# Substitutions in a minibinder against an ASCH domain-containing protein

The target was an ASCH domain-containing protein from unclassified Candidatus Saccharibacteria.

Target sequence: MEEIGVESSLVEAIISGEKTVEVRLGKPRFLKIQPGDNIYIREDRYDDSVITYSLHEAAKIHIEQILYFETFDELFSAVNHESIVPKAKSEDEALQICRKFYSKKDEKEYGVVALFFSLV

Starting minibinder: MSVEEVIREMREEARGDPELERLVERAIENVERVGMTEEEERLDALKFPLRLAEEGELGVEAPFQ

Backbone model:
Amino acid sequence: MEEIGVESSLVEAIISGEKTVEVRLGKPRFLKIQPGDNIYIREDRYDDSVITYSLHEAAKIHIEQILYFETFDELFSAVNHESIVPKAKSEDEALQICRKFYSKKDEKEYGVVALFFSLV
Amino acid sequence: MSVEEVIREMREEARGDPELERLVERAIENVERVGMTEEEERLDALKFPLRLAEEGELGVEAPFQ
Repeated sequence: MEEIGVESSLVEAIISGEKTVEVRLGKPRFLKIQPGDNIYIREDRYDDSVITYSLHEAAKIHIEQILYFETFDELFSAVNHESIVPKAKSEDEALQICRKFYSKKDEKEYGVVALFFSLV
Repeated sequence: MSVEEVIREMREEARGDPELERLVERAIENVERVGMTEEEERLDALKFPLRLAEEGELGVEAPFQ
């Protein structure tokens, strides 16, 4: 069973039902995920951008649908940012958050993927 | 590129800057301690702090890893 890491506040959003979509670079690890897959969510915490804590199997999700885009701009135009980053005040803020984590070079090289899921 | 090769490059890049050197060593120690199973995730977690420090964004949390 695959595992992906998600920051604590977003794990809380998954459990509450507010977050139903995860976004990633279209790297091979994520391109092999298919609808029907179950994935464990690892809860991660950071201090000064250094990971400090992980809780494995903090949640379990079932992948319902997968959409591929060339850029986060296209992704957020098609998918409501509130389902991805509920605390973002706008699509522009959600985009800024993504661009801080994923470089423009990587976005261009790999494209992006939206993983639609339900909580198991 | 292997985790060992990435660590060597990070140490070389931080050489001569004590604050970056401390950041790099902390990242290495913590990634090993938290026990990520996927090599790609370990590489991402290793590189993230130094990349953000160089971009002037240190302190940004990583909600998507």

All structures were predicted, and each outcome was computed by comparing modelled interfaces rather than measured.

Mutant 1. Changing Q to N at position 65, the binder's C-terminus, was favored by the calculation. Both residues used their backbone to hydrogen bond with the target's G5 and R24, so these bonds do not explain the gain. The shorter amide may have fitted the site more easily. Next to it, binder F64 shifted away from target L10 and I84 and toward R24. N65 was carried forward.

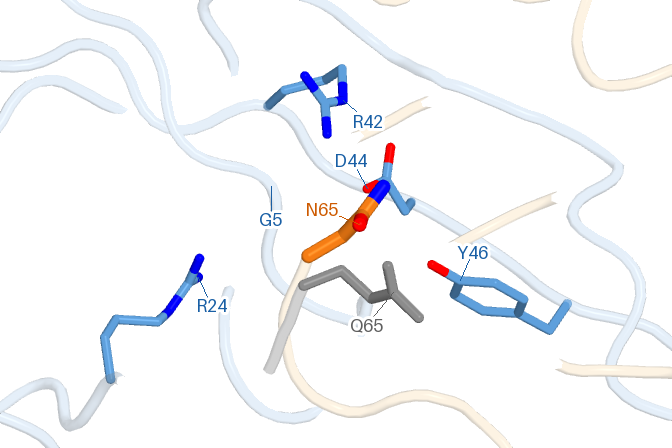
Q to N at binder position 65 near target G5, R24 and R42, with the old side chain in gray, the new one in orange and target residues in blue. Throughout, dashed lines are the polar contacts of just the one model drawn; some don't hold up in repeat predictions, and the text doesn't count them.

Mutant 2. With L to F at position 52, in the binder's third helix, the design ranked worse than the best design so far. L52 had only grazed target S49, and the mutant could not be placed on the target with confidence. A rigid aromatic ring may have been too bulky here, although there were no reliable contacts to confirm this. L52 stayed.

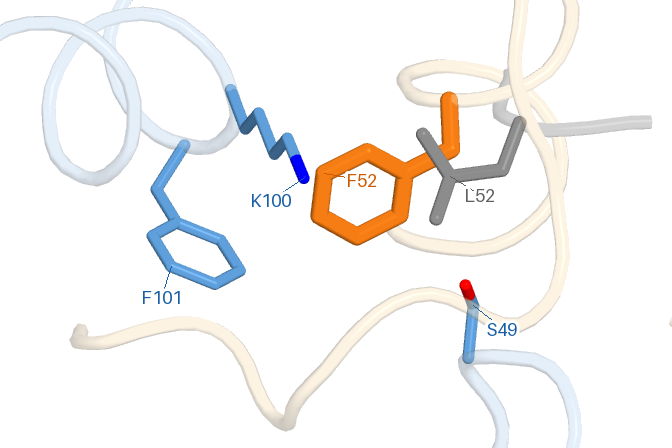
L to F at binder position 52, with target S49, K100 and F101.

Mutant 3. T to S at position 37, in the loop before the binder's third helix, left the ranking essentially unchanged. T37 had made only faint contact with target E3, whereas S37 hydrogen bonded to it. Binder E41 meanwhile lost its salt bridge to target R29, which may have offset the new bond. The substitution was not retained.

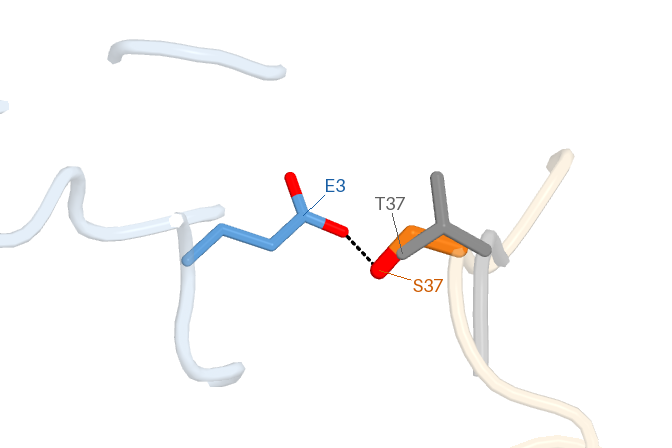
T to S at binder position 37, beside target E3.

Mutant 4. The combination of L to Q at position 23 and F to I at position 48 was strongly disfavored. L23, in the binder's second helix, had lightly brushed target D48 and V50, while F48, in the third, had rested against target S49 and F101. No reliable binding mode was predicted for the mutant. Losing the aromatic ring could have weakened the packing, and a polar residue at 23 could have disturbed the helices, but the two effects could not be separated. Both substitutions were dropped.

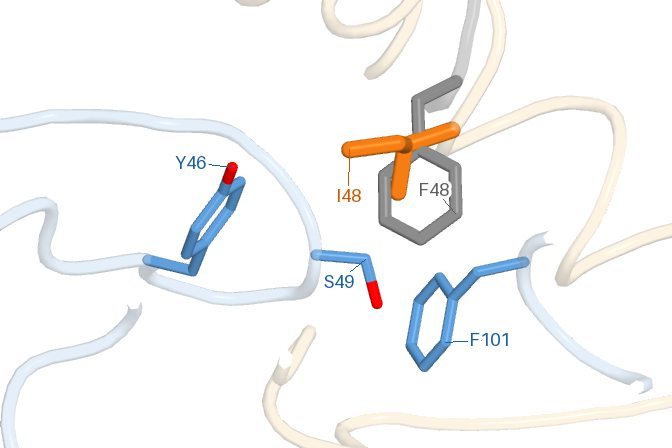
F to I at binder position 48, with target Y46, S49 and F101.

Mutant 5. The calculation disfavored V to L at position 31, in the binder's second helix. V31 had sat at the edge of target I51, and L31 made no consistent contact with the target. Binder R26 lost its hydrogen bond to the backbone of target D47, and binder M36 moved from target I51 to R42. Although new hydrogen bonds appeared elsewhere, the larger side chain seems to have nudged this part of the binder into a poorer fit. V31 was kept.

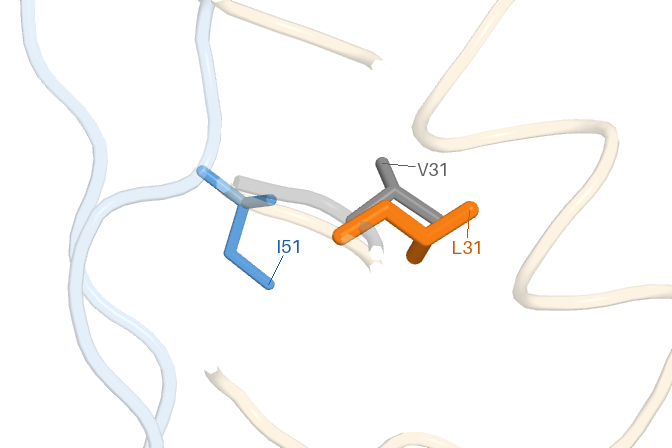
V to L at binder position 31, near target I51.

Mutant 6. E to K at position 40, in the binder's third helix, ranked far worse. E40 had lain against target K27 and formed a salt bridge with it, and the mutant's placement was uncertain. The charge reversal removed that attraction and would put a positive group near target K27 and R29, so repulsion was a likely cause. The glutamate remained.

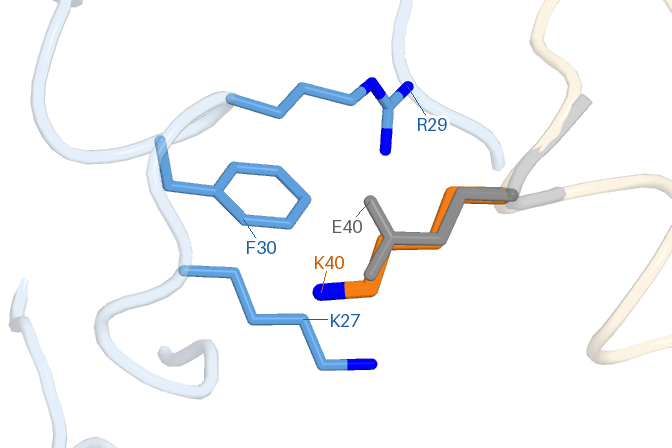
E to K at binder position 40, laid onto the earlier design's pose, with target K27, R29 and F30.

Mutant 7. The design ranked better with E to D at position 41, in the same helix. E41 had formed salt bridges with target R29 and R42, but also lay close to the negative charge of target E3. D41 kept the salt bridges, packed against R42 in place of R29, and was clear of E3 in this model. The shorter side chain apparently held the carboxylate in a better position between the arginines. Binder M36 also gained contact with R42. D41 joined N65 in the best design so far.

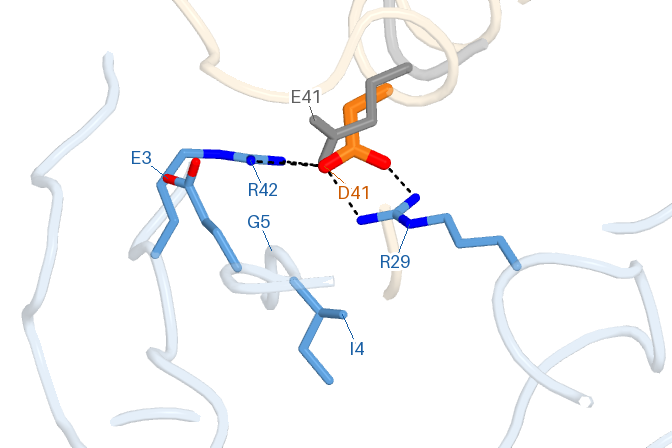
E to D at binder position 41, with target E3, R29 and R42.

Mutant 8. E to D at position 40 ranked worse. E40 had formed a salt bridge with target K27 and leaned on target R29, while D40 scarcely reached K27. A new salt bridge from binder E38 to R29 did not make up the difference. Together with mutant 6, this suggested that position 40 needed both a negative charge and the reach of glutamate, and E40 was retained.

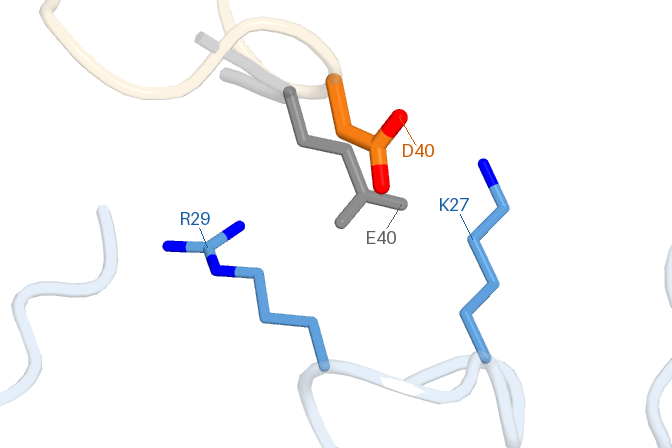
E to D at binder position 40, with target K27 and R29.

Mutant 9. F to Y at position 64, in the binder's C-terminal tail, was heavily disfavored by the calculation. F64 had occupied a largely hydrophobic pocket lined by target L10, E22, V23, C98, F101 and Y102. Y64 lay instead against target D44 and Y46, hydrogen bonding to the latter. The rest of the tail loosened, with binder V60 and P63 losing their backbone bonds to target S49 and E7. The pocket probably could not accommodate the added hydroxyl, which is costly to bury without a partner. F64 stayed.

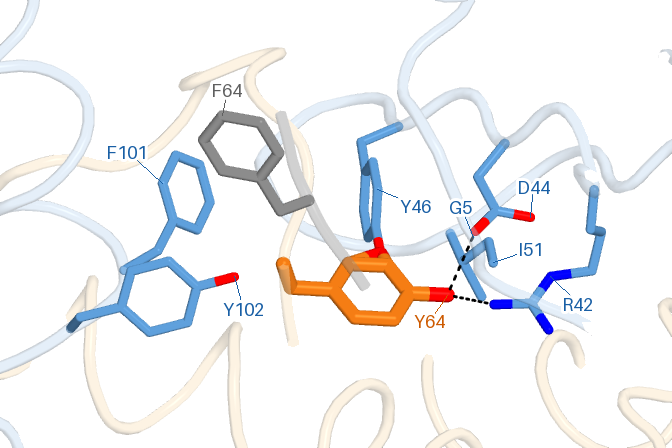
F to Y at binder position 64, with target D44, Y46, F101 and Y102.

Mutant 10. N to Q at position 65, which restored the starting residue, ranked worse. N65 had made backbone hydrogen bonds with target G5 and R24, whereas Q65 merely rested against target G5 and V6. Binder G59 and P63 also lost their backbone bonds to target S49 and E7. This agreed with mutant 1 and suggested that the shorter amide let the tail seat better. N65 was kept.

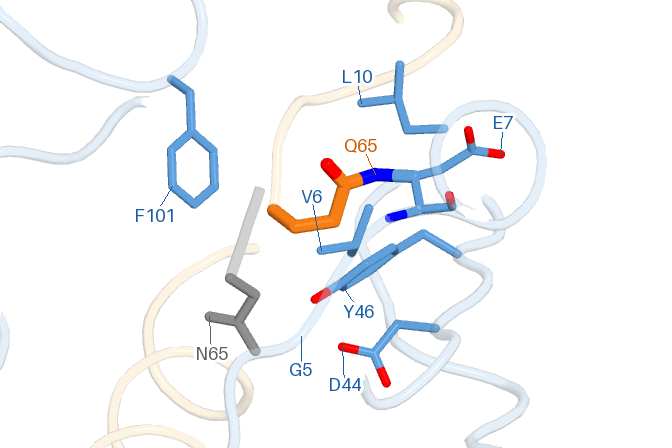
N to Q at binder position 65, with target G5, V6 and E7.

Mutant 11. Pairing E to K at position 40 with N to Q at position 65 gave a design that ranked far worse. No dependable pose remained in which to find the salt bridge from position 40 to target K27 or the terminal backbone bonds to target G5 and R24. Each substitution had been disfavored alone, and K40 had been enough to unsettle the pose in mutant 6, so it was probably the larger contributor. Neither was carried forward.

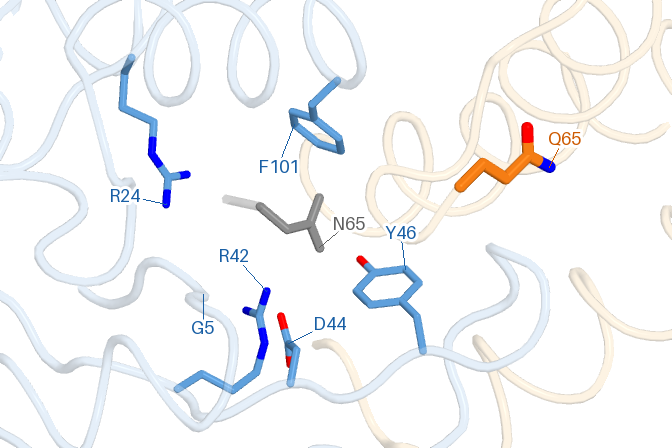
N to Q at binder position 65, laid onto the earlier design's pose, with target G5, R24 and R42.

Mutant 12. The calculation favored T to S at position 37 together with E to A at position 61. On this background, both T37 and S37 hydrogen bonded to target E3. In the tail, E61 had sat close to the like charge of target E7, whereas A61 packed against target Y46. Binder L58 also came into contact with target D48. Relief of repulsion was a plausible explanation, particularly as S37 had been neutral in mutant 3, but A61 was never tried alone and the gain could only be assigned to the pair. Both entered the best design so far.

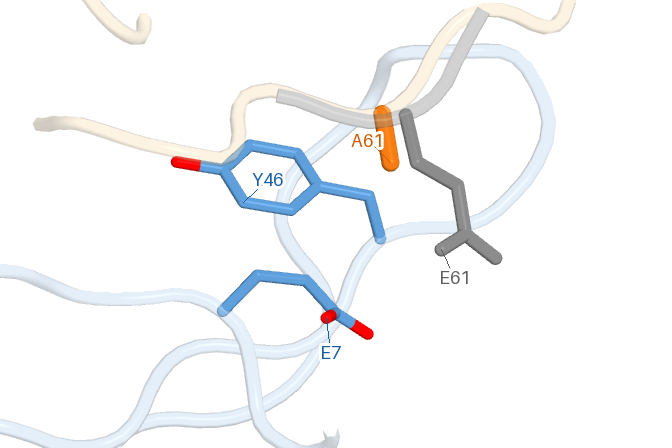
E to A at binder position 61, with target E7 and Y46.

Mutant 13. E to D at position 38, in the loop before the binder's third helix, ranked much worse. E38 had lain against target R29 and near the like charge of target E2. D38 avoided E2 and added a salt bridge to R29, so its own contacts do not account for the result. Packing was lost elsewhere, between binder R26, V34 and F64 and target D47, I51 and R24 respectively, perhaps because the shorter residue shifted the whole binder. E38 was retained.

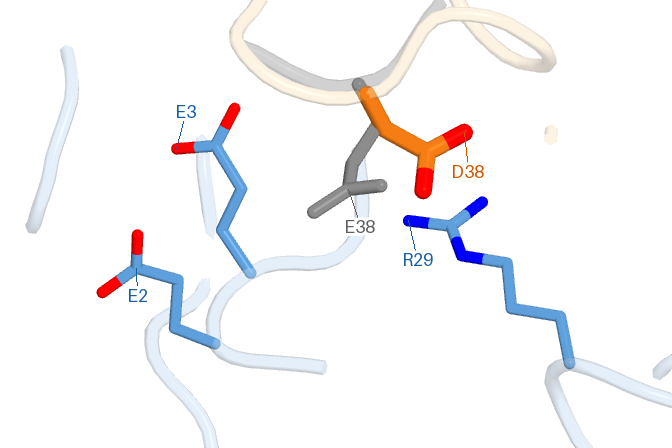
E to D at binder position 38, with target E2, E3 and R29.

Mutant 14. S to T at position 2 made no appreciable difference to the ranking. Neither residue, near the binder's N-terminus, had any lasting contact with the target, which presumably left the extra methyl group with little to affect. The design kept S2.

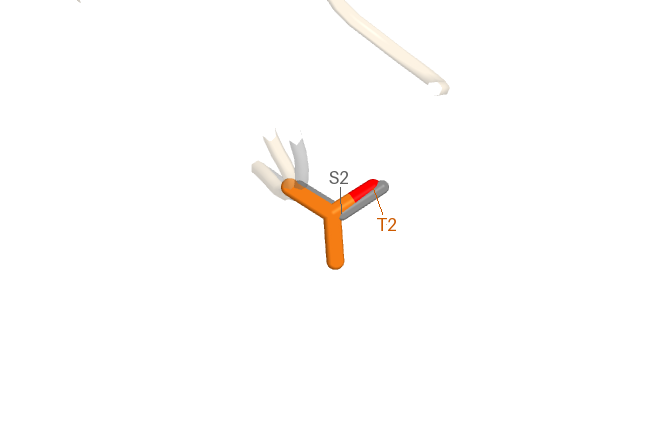
S to T at binder position 2, with no target residue close enough to be drawn.

Mutant 15. The calculation was indifferent to V to A at position 60, in the binder's tail. Both residues hydrogen bonded to target S49 through their backbone, suggesting that the valine side chain contributed little here. The loss of a backbone bond between binder V34 and target H56 had no evident cost. V60 stayed in place.

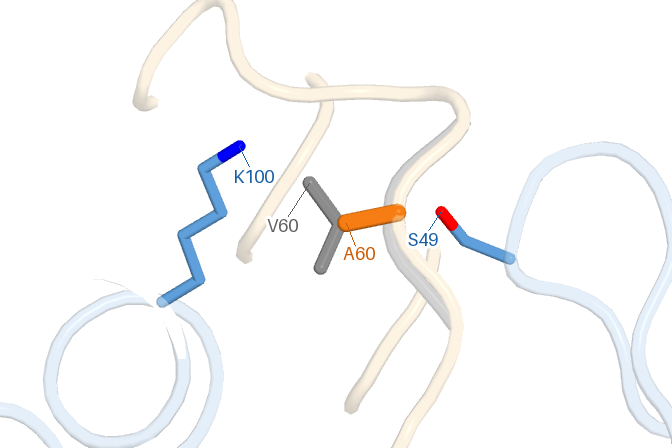
V to A at binder position 60, with target S49 and K100.

Mutant 16. V to P at position 60 was strongly disfavored. The backbone bond from V60 to target S49 disappeared, and P60 only skimmed target D48. Binder G59 formed a bond with the backbone of S49, but binder L58 and E38 lost their packing against target D48 and R29. Proline lacks a backbone NH and restricts the chain's conformation, which could explain why it was disruptive where alanine was tolerated. It was not kept.

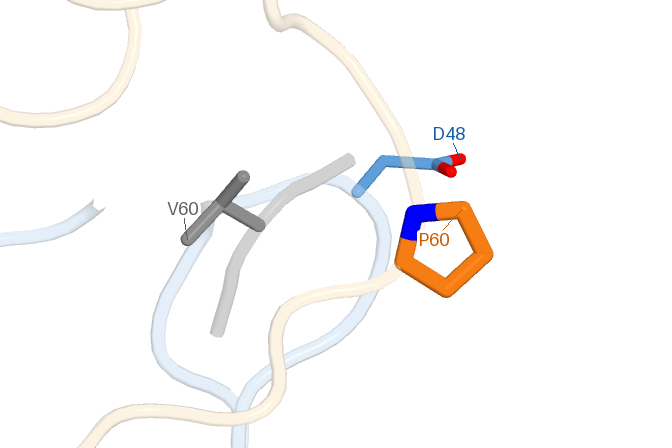
V to P at binder position 60, with the old binder laid onto the new pose, beside target D48.

The best design overall was mutant 12, which differed from the start by T to S at position 37, E to D at position 41, E to A at position 61 and Q to N at position 65. It ranked far better than the starting design, and its interface was predicted with confidence.

Final minibinder: MSVEEVIREMREEARGDPELERLVERAIENVERVGMSEEEDRLDALKFPLRLAEEGELGVAAPFN

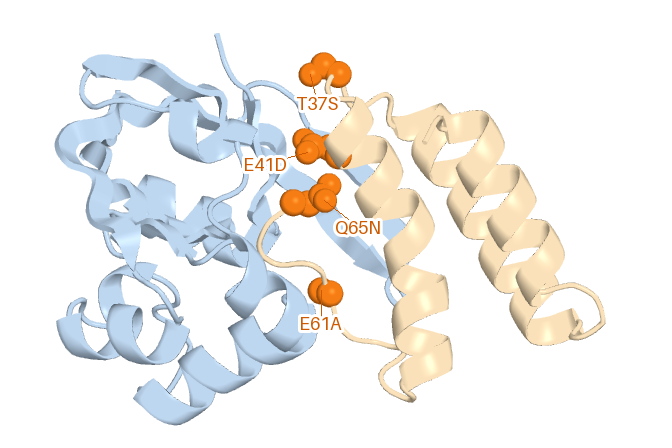
The final complex, with the target in pale blue, the binder in pale orange and the side chains that differ from the start as orange spheres.

The predictions favored a binder whose tail placed F64 in the pocket around target V23, C98, F101 and Y102, with the backbone of positions 59, 60, 63 and 65 bonding to target S49, E7 and G5. Asparagine was preferred to glutamine at 65, valine or alanine served at 60, and alanine at 61 was favored in combination with serine at 37. The target's basic patch called for acids of particular lengths: glutamate at 40 for K27, aspartate at 41 for R29 and R42, and glutamate at 38 beside R29. Binder R26, N30, R33 and V34 lined the target stretch from D47 to S54, while binder F48, P49, R51 and E57 met target S49, V50, K100 and F101, though none of these binder positions was varied alone. The calculations argued against a positive charge at 40, a shorter acid at 38 or 40, a hydroxyl on the ring at 64, proline at 60, larger side chains at 31 and 52, and the pairing of Q23 with I48.